# Reading a nanobody interface on TsaE

The target is TsaE from Maritalea, a protein of tRNA threonylcarbamoyladenosine biosynthesis. The site combines a helix and loop near the start of its chain with a helix near the end, along with neighboring loops and strands.

Target sequence: MIHDDQLSIILVSERATLDFAKMLYSLMQPGDIVTLTGDLGAGKSFLARALLRHAANDPELEVPSPTFSLVQNYQLPNQSFLHADLYRLSDESEAQELGLFDDDQAVLLIEWPERLPGLVERATFNLSLHLISEMLDGRTLHVWGEPTRLEALAHVVESGSDSGIKLI

The binder is a nanobody, with three variable loops called CDR1, CDR2 and CDR3.

Starting sequence: QWQLVESGGGLVQAGGSLRLSCTASGFPVSQAVTGWYRQTAGNEREWVAFILREDGTVYADSVKGRFTISRDNAKNTVYLQMNSLKPEDTAVYYCATGRRDPGGGISWGQGTPVTVSS

Predicted starting complex, target first:
């Protein structure tokens, strides 16, 4: 259930993270903004790659880090995506020059969202991944954002038969 | 501007059936999560069912096995087939999508009332 305007989810394994990526894709809509934060090495890039590979129906899709380009564009058959890493973003005008918000039908997957003021407040889903010391491949995932969208996510998690994805 | 229009509500006897329709304009329902909510007098809206991008469906426990949500992409319409209706299903039924319109909001329909008589 939603507590303090956020969801807390346990992903018990790497498989659970892959399954969550598929679940998250099924809840996405054109124009959604999804941010990715959390512990270093917690799997933000793994989650983004899993989601893009599922959306492409291509488990071998190359999903390189957008560290150099800041933005990578994916024109997939059923949904366009922009995958961005804003760590090196110099200012807001650079985001406009990179076209981050030019396609209002694209889903944005944004790492280091704090580099662009106001982005988190606009996001559909803000995801924060954290390591669990007692569970090597396990992760705690915190999600906040638009209340109606969070409600839909909570219901999908609760109704799923996947024992690896647990709402706290 | 994106719109959702509900229809199909009415008065029905317990044990009966109704089919609600939610027709979207301005966006394709195939690319959106669309759901049904219902509201009784003096209570908050409660979710009933969602249909997801890849045709996954999710139902509230109170309606599982009795209600079926479906989508017709050619008509840009989402349906809620309600069977074995009970008096406690009496509510105003709302269609909603989580997709933002260009004005930045989540669209709700006006609602379609359903009354189930005992």
């Amino acid at each position: 259930m939603i507590h303090d305007d956020q969801l807390s989810i346990i992903l018990v394994s790497e498989r659970a993270t892959l399954d969550f990526a598929k679940m998250l894709y099924s809840l996405m809509q054109p124009g959604d903004i999804v941010t990715l934060t959390g512990d270093l090495g917690a799997g933000k890039s793994f989650l983004a790659r899993a989601l893009l590979r599922h959306a492409a129906n291509d488990p071998e899709l190359e999903v390189p880090s957008p560290t150099f380009s800041l933005v990578q564009n994916y024109q997939l058959p059923n949904q366009s995506f922009l995958h961005a890493d804003l760590y090196r973003l110099s200012d807001e005008s650079e985001a406009q020059e990179l076209g981050l918000f030019d396609d209002d039908q694209a889903v944005l997957l944004i790492e280091w969202p704090e580099r662009l003021p106001g982005l988190v407040e606009r996001a559909t889903f803000n995801l924060s991944l954290h390591l669990i010391s007692e569970m090597l491949d396990g992760r705690t995932l915190h999600v906040w954002g638009e209340p109606t969208r969070l409600e839909a996510l909570a219901h999908v998690v609760e109704s799923g038969s996947d024992s690896g994805i647990k709402l706290i | 501007q994106w719109q959702l229009v509900e229809s199909g509500g009415g008065l029905v006897q317990a044990g009966g059936s109704l089919r609600l329709s939610c027709t979207a304009s301005g966006f394709p329902v195939s690319q959106a999560v669309t759901g049904w909510y219902r509201q009784t007098a003096g209570n908050e809206r409660e979710w009933v069912a969602f249909i997801l991008r890849e045709d996954g469906t999710v139902y509230a426990d109170s309606v599982k096995g009795r209600f079926t949500i479906s989508r017709d992409n050619a008509k840009n319409t989402v349906y809620l087939q309600m069977n074995s209706l009970k008096p406690e299903d009496t509510a105003v039924y709302y269609c909603a999508t989580g997709r933002r319109d260009p004005g930045g909001g989540i669209s709700w329909g006006q609602g379609t009332p359903v009354t189930v008589s005992s």

Every structure here is a prediction, and every effect on binding is computed from those models rather than measured. Residues are numbered sequentially along each chain, without an antibody numbering scheme. Each round alters the template, meaning the best design so far, and is compared with it.

## Charged residues of CDR2 and CDR3

Can one positive residue stand in for another, as in R53K? In CDR2, R53 lies against target Y25 and S26, pairs its backbone with that of S26, and hydrogen-bonds to Y25, Q79 and the backbone of N78. The substitution is predicted to diminish binding, and the template stays. The lysine variant has no reliable pose, which suggests that charge alone cannot replace arginine's flat, branched hydrogen-bonding group.

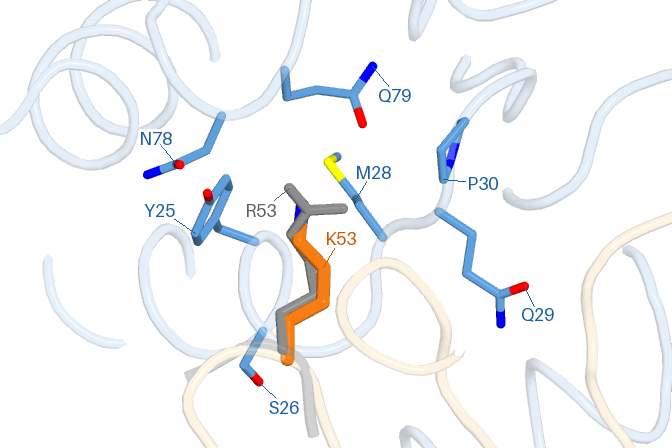
R53K beside target Y25, S26, N78 and Q79, with the old side chain in gray, the new one in orange and target residues in blue. In every panel, a dashed line is a polar contact in that particular model; the text counts only contacts that most of the models share.

What does R100T do in CDR3, where the arginine forms a salt bridge with target E146 and a hydrogen bond to the backbone of target R122? Predicted binding is essentially unchanged, and R100 is kept. Threonine finds no lasting partner, so the arginine's contacts seem to be worth little, as often happens with charge pairs exposed to water.

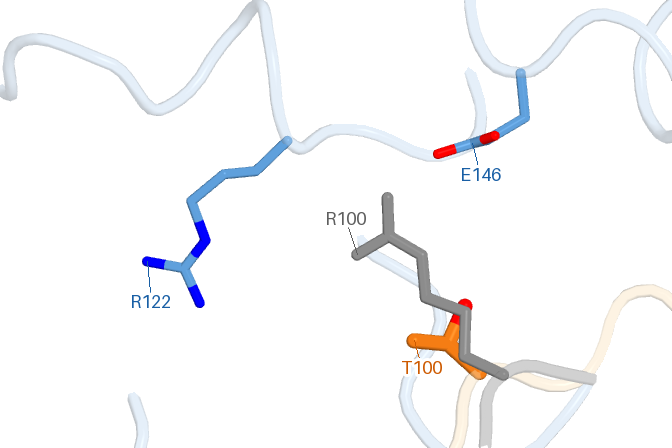
R100T with target R122 and E146.

Next door, binder D101 has no consistent contact with the target, so what follows from reversing its charge with D101R? The calculation favors the substitution, and it enters the template. R101 has no consistent partner either, so the contacts do not explain the gain. A change in loop shape or longer-range electrostatics is possible.

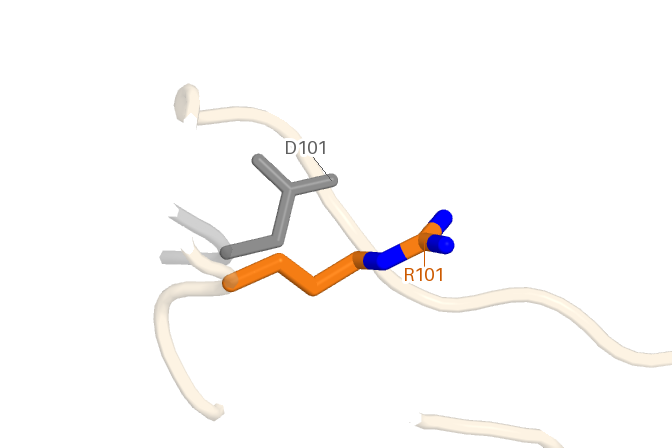
D101R, with no target residue near enough to be drawn.

How does a broad aromatic ring fare at binder position 53, through R53W? In this template, R53 rests on target Y25, S26 and M28, with hydrogen bonds to Y25, Q79 and the backbones of S26, M28 and N78. Tryptophan is strongly disfavored by the calculation and is set aside. No dependable pose emerges; the rigid ring probably cannot reproduce arginine's spread of hydrogen bonds.

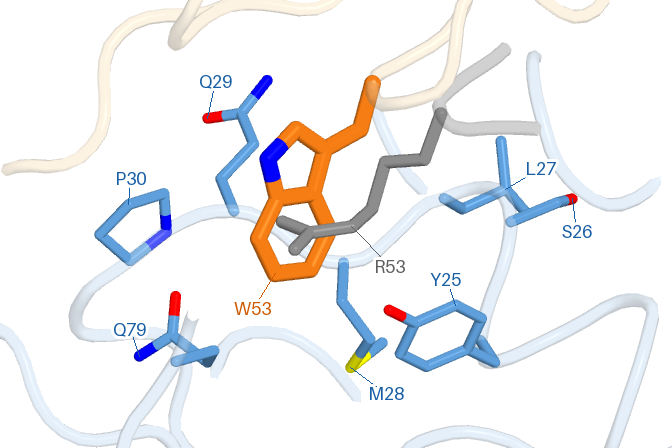
R53W among target residues Y25 through P30 and Q79.

## CDR1 and CDR2 along target residues 25 to 30

What happens when A32Y enlarges a CDR1 alanine that touches only target Q29? The substitution is predicted to boost binding greatly and is carried forward. Y32 lies against both Q29 and P30 of the target. Aromatic rings pack well on proline, so the likely benefit is fuller coverage of a loop that alanine's methyl group hardly spans.

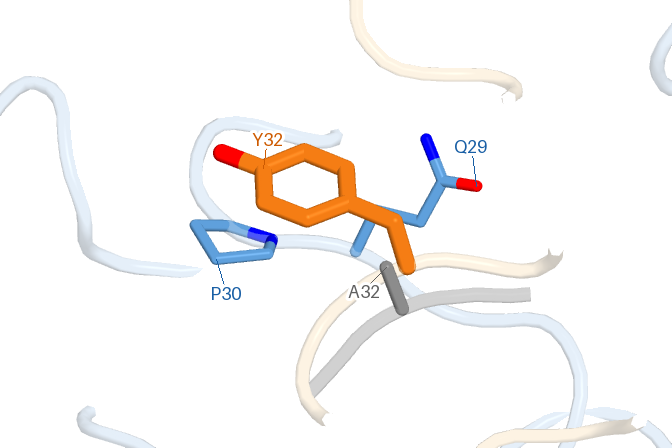
A32Y with target Q29 and P30.

How does the interface respond to Q31T+L52D+E54R? Binder Q31 touches target P30, L52 sits between target S26 and V156, and E54 lies against target Y25 and H54, hydrogen-bonding to the histidine. The calculation strongly disfavors the set, and the template stands. The variant cannot be placed with confidence. A charge in leucine's partly nonpolar seat could be responsible, as could the charge reversal at binder position 54, but the effects cannot be separated.

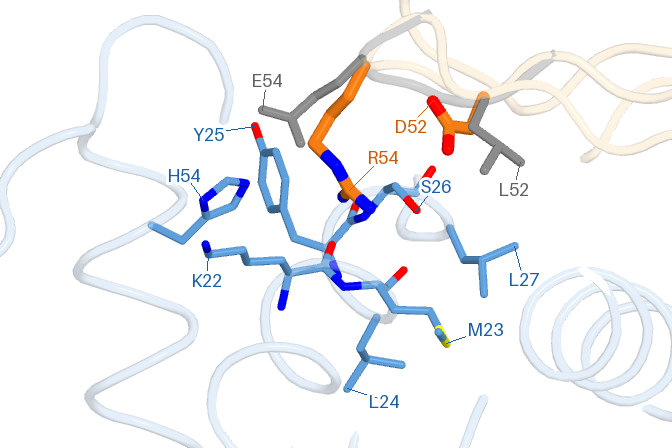
E54R and L52D, with the variant laid onto the earlier design's pose, near target K22 through L27 and H54.

## CDR2 and the target's last helix

Binder V58 rests against target H155 and V156; what does one more carbon do in V58L? A large loss of binding is predicted, so valine stays. Leucine touches the same residues, while binder L52 loses its contact with target V156. The longer side chain may shift how CDR2 sits on the helix, although so small a change in contacts hardly explains the size of the loss.

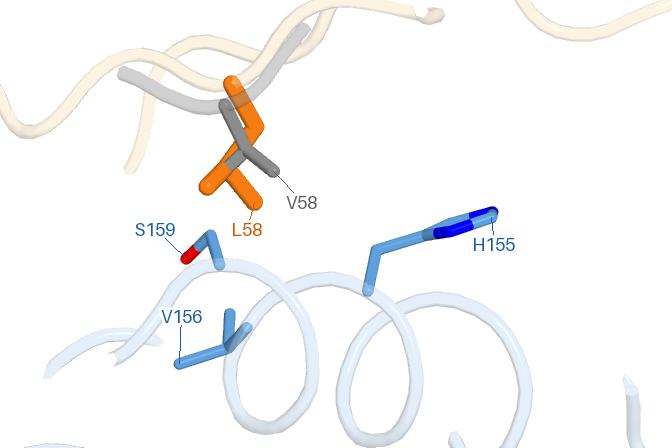
V58L with target H155, V156 and S159.

And V58D, which brings a similar size but a negative charge to valine's place on target H155 and V156? This too is predicted to diminish binding sharply and is dropped. The model settles on no trustworthy arrangement, plausibly because a carboxylate must shed water to sit against the target's valine and gains little in return.

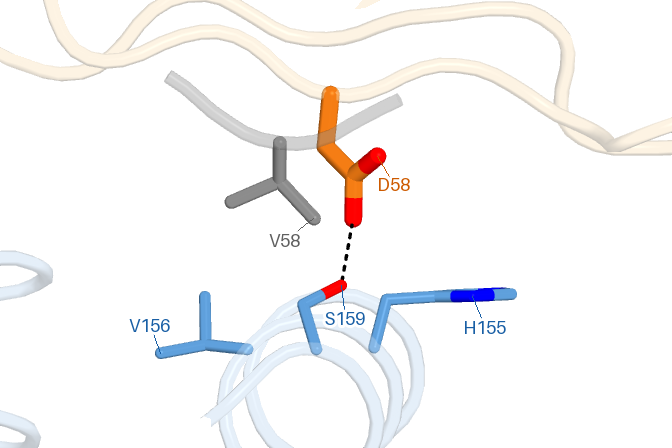
V58D with target H155, V156 and S159.

## The three loops around target Y25 and Q29

What of R53Y, which offers both a ring and a hydroxyl? Binder R53 now packs against target Y25, S26 and Q79, and hydrogen-bonds to Y25, Q79 and nearby target backbone. Tyrosine is heavily disfavored by the calculation, and arginine remains. Again the pose is uncertain. Taken with lysine and tryptophan, this suggests that the site needs arginine's combination of reach, shape and hydrogen-bond donors.

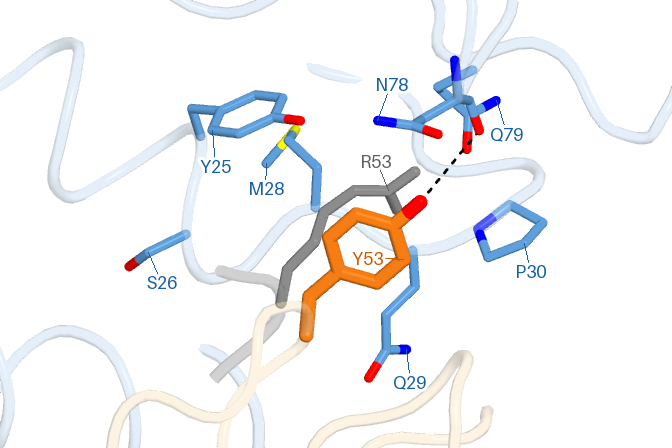
R53Y near target Y25, S26, M28, N78 and Q79.

How do two conservative substitutions and a glycine replacement add up in E54D+G98R+R99K? Binder E54 contacts target Y25 and H54, G98 hydrogen-bonds through its backbone to target Q29, and R99 only grazes Q29. Together they are predicted to diminish binding greatly, and none is kept. With no credible pose to inspect, the cause is open: aspartate may fall short of target H54, or the new arginine may be repelled by target R149.

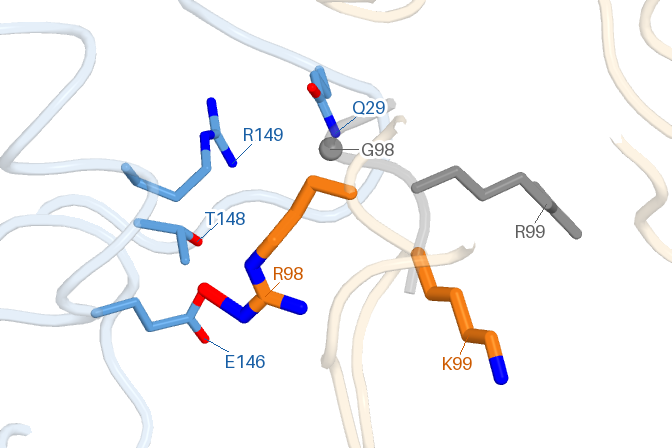
G98R and R99K with target Q29, E146, T148 and R149.

What comes of changing CDR1 and CDR2 together with Y32I+V33N+R53H? Binder Y32 covers target Q29 and P30, V33 touches target L27 and bonds through its backbone to Q29, and R53 holds its network around target Y25 and Q79. The calculation disfavors this by a wide margin, leaving the template as it is. The binder's placement is unresolved. Losing R53 fits the earlier rounds, but removing the ring or making position 33 polar may also contribute.

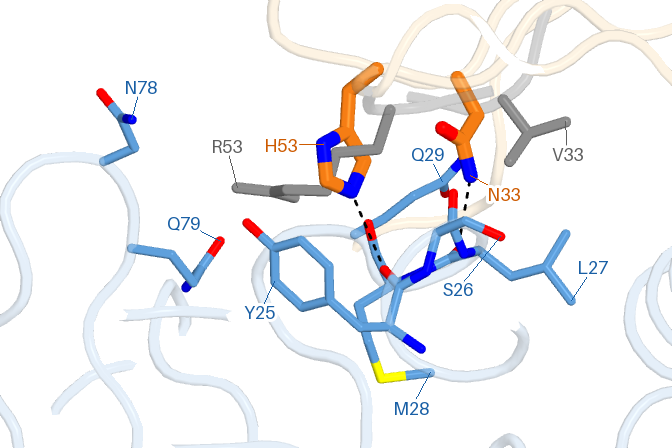
R53H and V33N near target Y25 through Q29, N78 and Q79.

## CDR3 and the flank of CDR2

What does R100S do, now that binder R100 keeps only its salt bridge to target E146? It is predicted to boost binding and joins the template. S100 lies against target G31 and hydrogen-bonds to D32 and the backbone of P30. A small polar residue apparently lets CDR3 settle close to this target loop. Threonine gave no such gain, perhaps because of its extra methyl group or because it was tried in an earlier template.

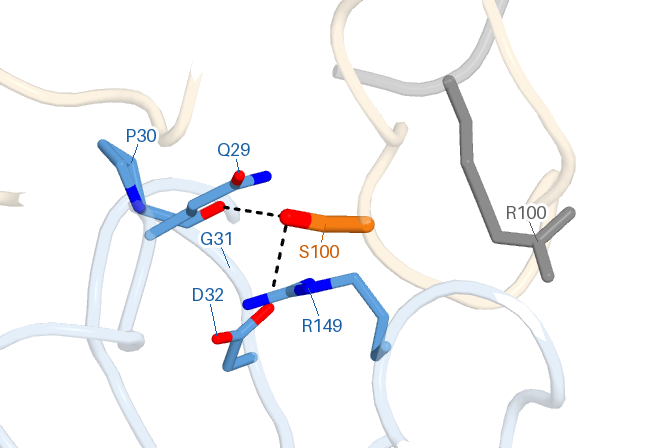
R100S, with the old binder laid onto the new pose, near target Q29 through D32 and R149.

In CDR2, G56 has no regular target partner, so what does giving it a side chain with G56N change? The calculation is indifferent, and glycine stays. N56 brushes target S26; elsewhere, binder S100 gains a hydrogen bond to target Q29 and binder L52 loses contact with target V156. These shifts may cancel, or each may matter little.

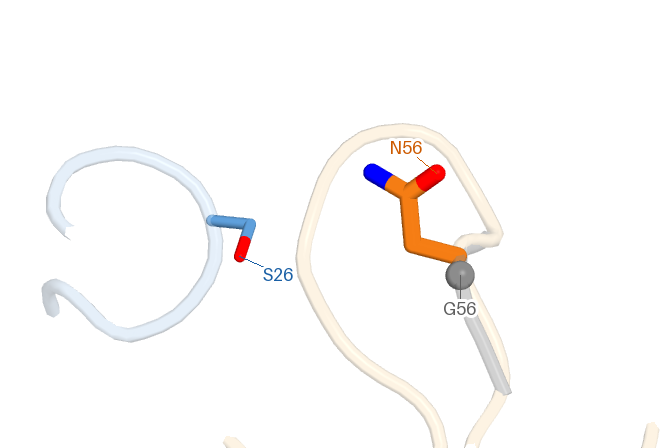
G56N with target S26.

How does CDR3 take three rings at once, in G98H+R101H+G104Y? Beforehand, G98 bonds through its backbone to target Q29, R101 skims target G31 and R122, and G104 scarcely reaches target E146. The combination is favored by the calculation and becomes the template.

H98 keeps the backbone bond and adds packing against target R149. H101 rests on target I33 and R122 and hydrogen-bonds to the latter. Y104 lies on target T124 and E146, bonding to T124 and the backbones of R122 and T124. Binder S100 also gains a bond to target Q29. Broader coverage by CDR3 is a likely reason, though this round alone credits no single substitution.

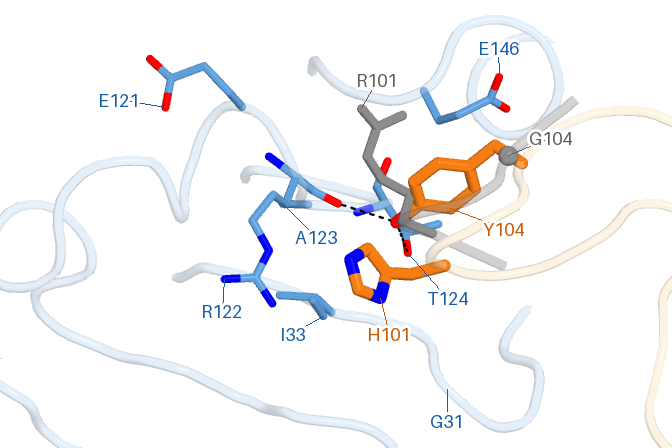
R101H and G104Y with target G31, I33, R122, T124 and E146.

## Side chains facing the target's C-terminal region

What is the effect of shortening binder L52, which spans target S26 and V156, with L52V? Predicted binding holds about level, and leucine is retained. Valine keeps the S26 contact but no longer reaches V156. That contact therefore seems dispensable, and its loss is unlikely to account for the V58L result.

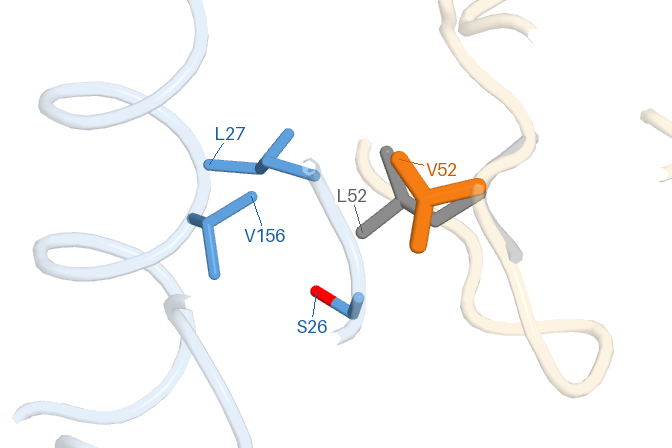
L52V with target S26, L27 and V156.

What happens when Y104G removes the binder tyrosine, with its packing on target T124 and E146 and its hydrogen bonds to R122 and T124? The calculation sees little difference, and the template keeps Y104. Glycine only grazes target E146. The earlier joint gain thus probably rests on H98, H101 or both, and a well-connected side chain need not be an important one.

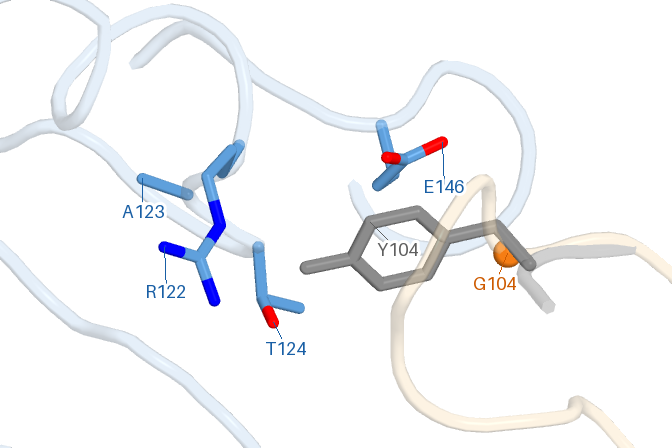
Y104G with target R122, A123, T124 and E146.

How does a flexible nonpolar chain behave in V58M, where the binder valine now touches target V156 and S159? Methionine is predicted to diminish binding and is not adopted. It touches the same residues, so the contacts give no explanation. With leucine and aspartate also disfavored, this position appears to need a side chain that is compact as well as nonpolar.

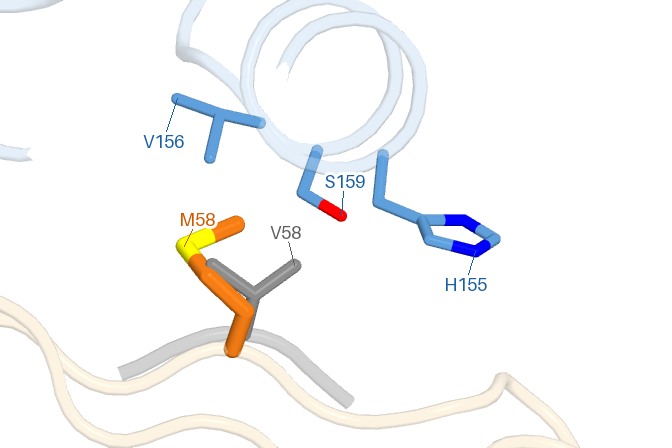
V58M with target H155, V156 and S159.

What does F50N do, exchanging a CDR2 ring that rests on target A152 for a small amide? Binding is predicted to stay much the same, and F50 remains. Asparagine makes only glancing contact with target A152 and H155, which suggests that the ring's packing contributes little.

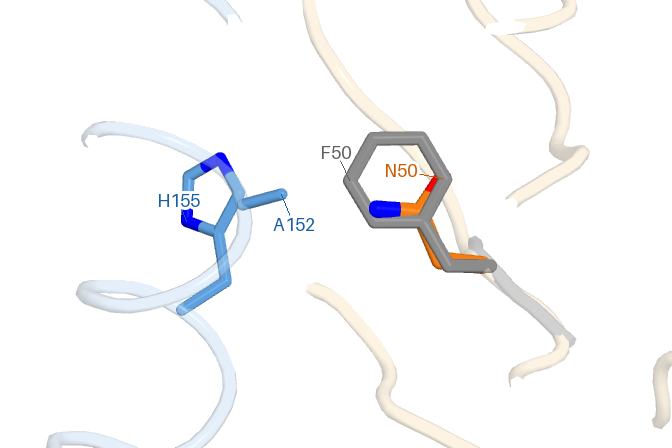
F50N with target A152 and H155.

## The whole interface

The best design of the series carries A32Y+G98H+R100S+D101H+G104Y relative to the start. The calculation favors it strongly over the starting design and models its interface with confidence.

Final sequence: QWQLVESGGGLVQAGGSLRLSCTASGFPVSQYVTGWYRQTAGNEREWVAFILREDGTVYADSVKGRFTISRDNAKNTVYLQMNSLKPEDTAVYYCATHRSHPGYGISWGQGTPVTVSS

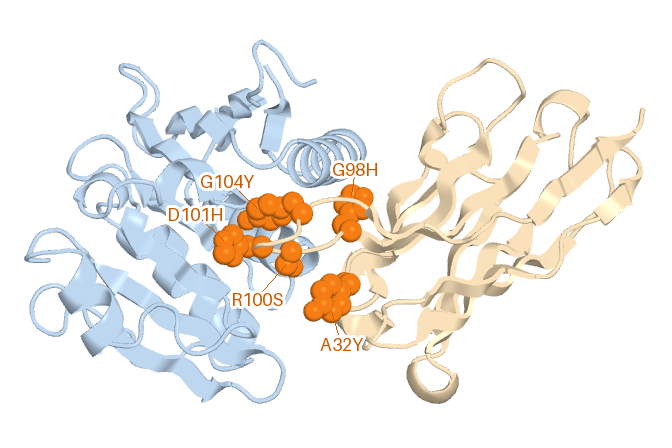
The final complex, with the target in pale blue, the binder in pale orange and the side chains that differ from the start as orange spheres.

What, then, does TsaE want from a binder? In CDR2, the predictions favor arginine at position 53, hydrogen-bonding around target Y25 and Q79, and a compact valine at 58 against target V156. In CDR1 they favor tyrosine at 32, covering target Q29 and P30. In CDR3 they favor a small serine at 100 beside target P30 to D32, and histidines at 98 and 101 facing target R149, I33 and R122, though the histidines were only tried together. Binder positions 50, 56 and 104 tolerate the substitutions tried, and 52 accepts a smaller nonpolar residue.

The predictions argue against lysine or aromatic residues at binder position 53, and against longer or acidic side chains at 58. They also disfavor the combinations that put a charge at 52 or 98, alter E54 or make 33 polar, although the blame within those sets remains unassigned.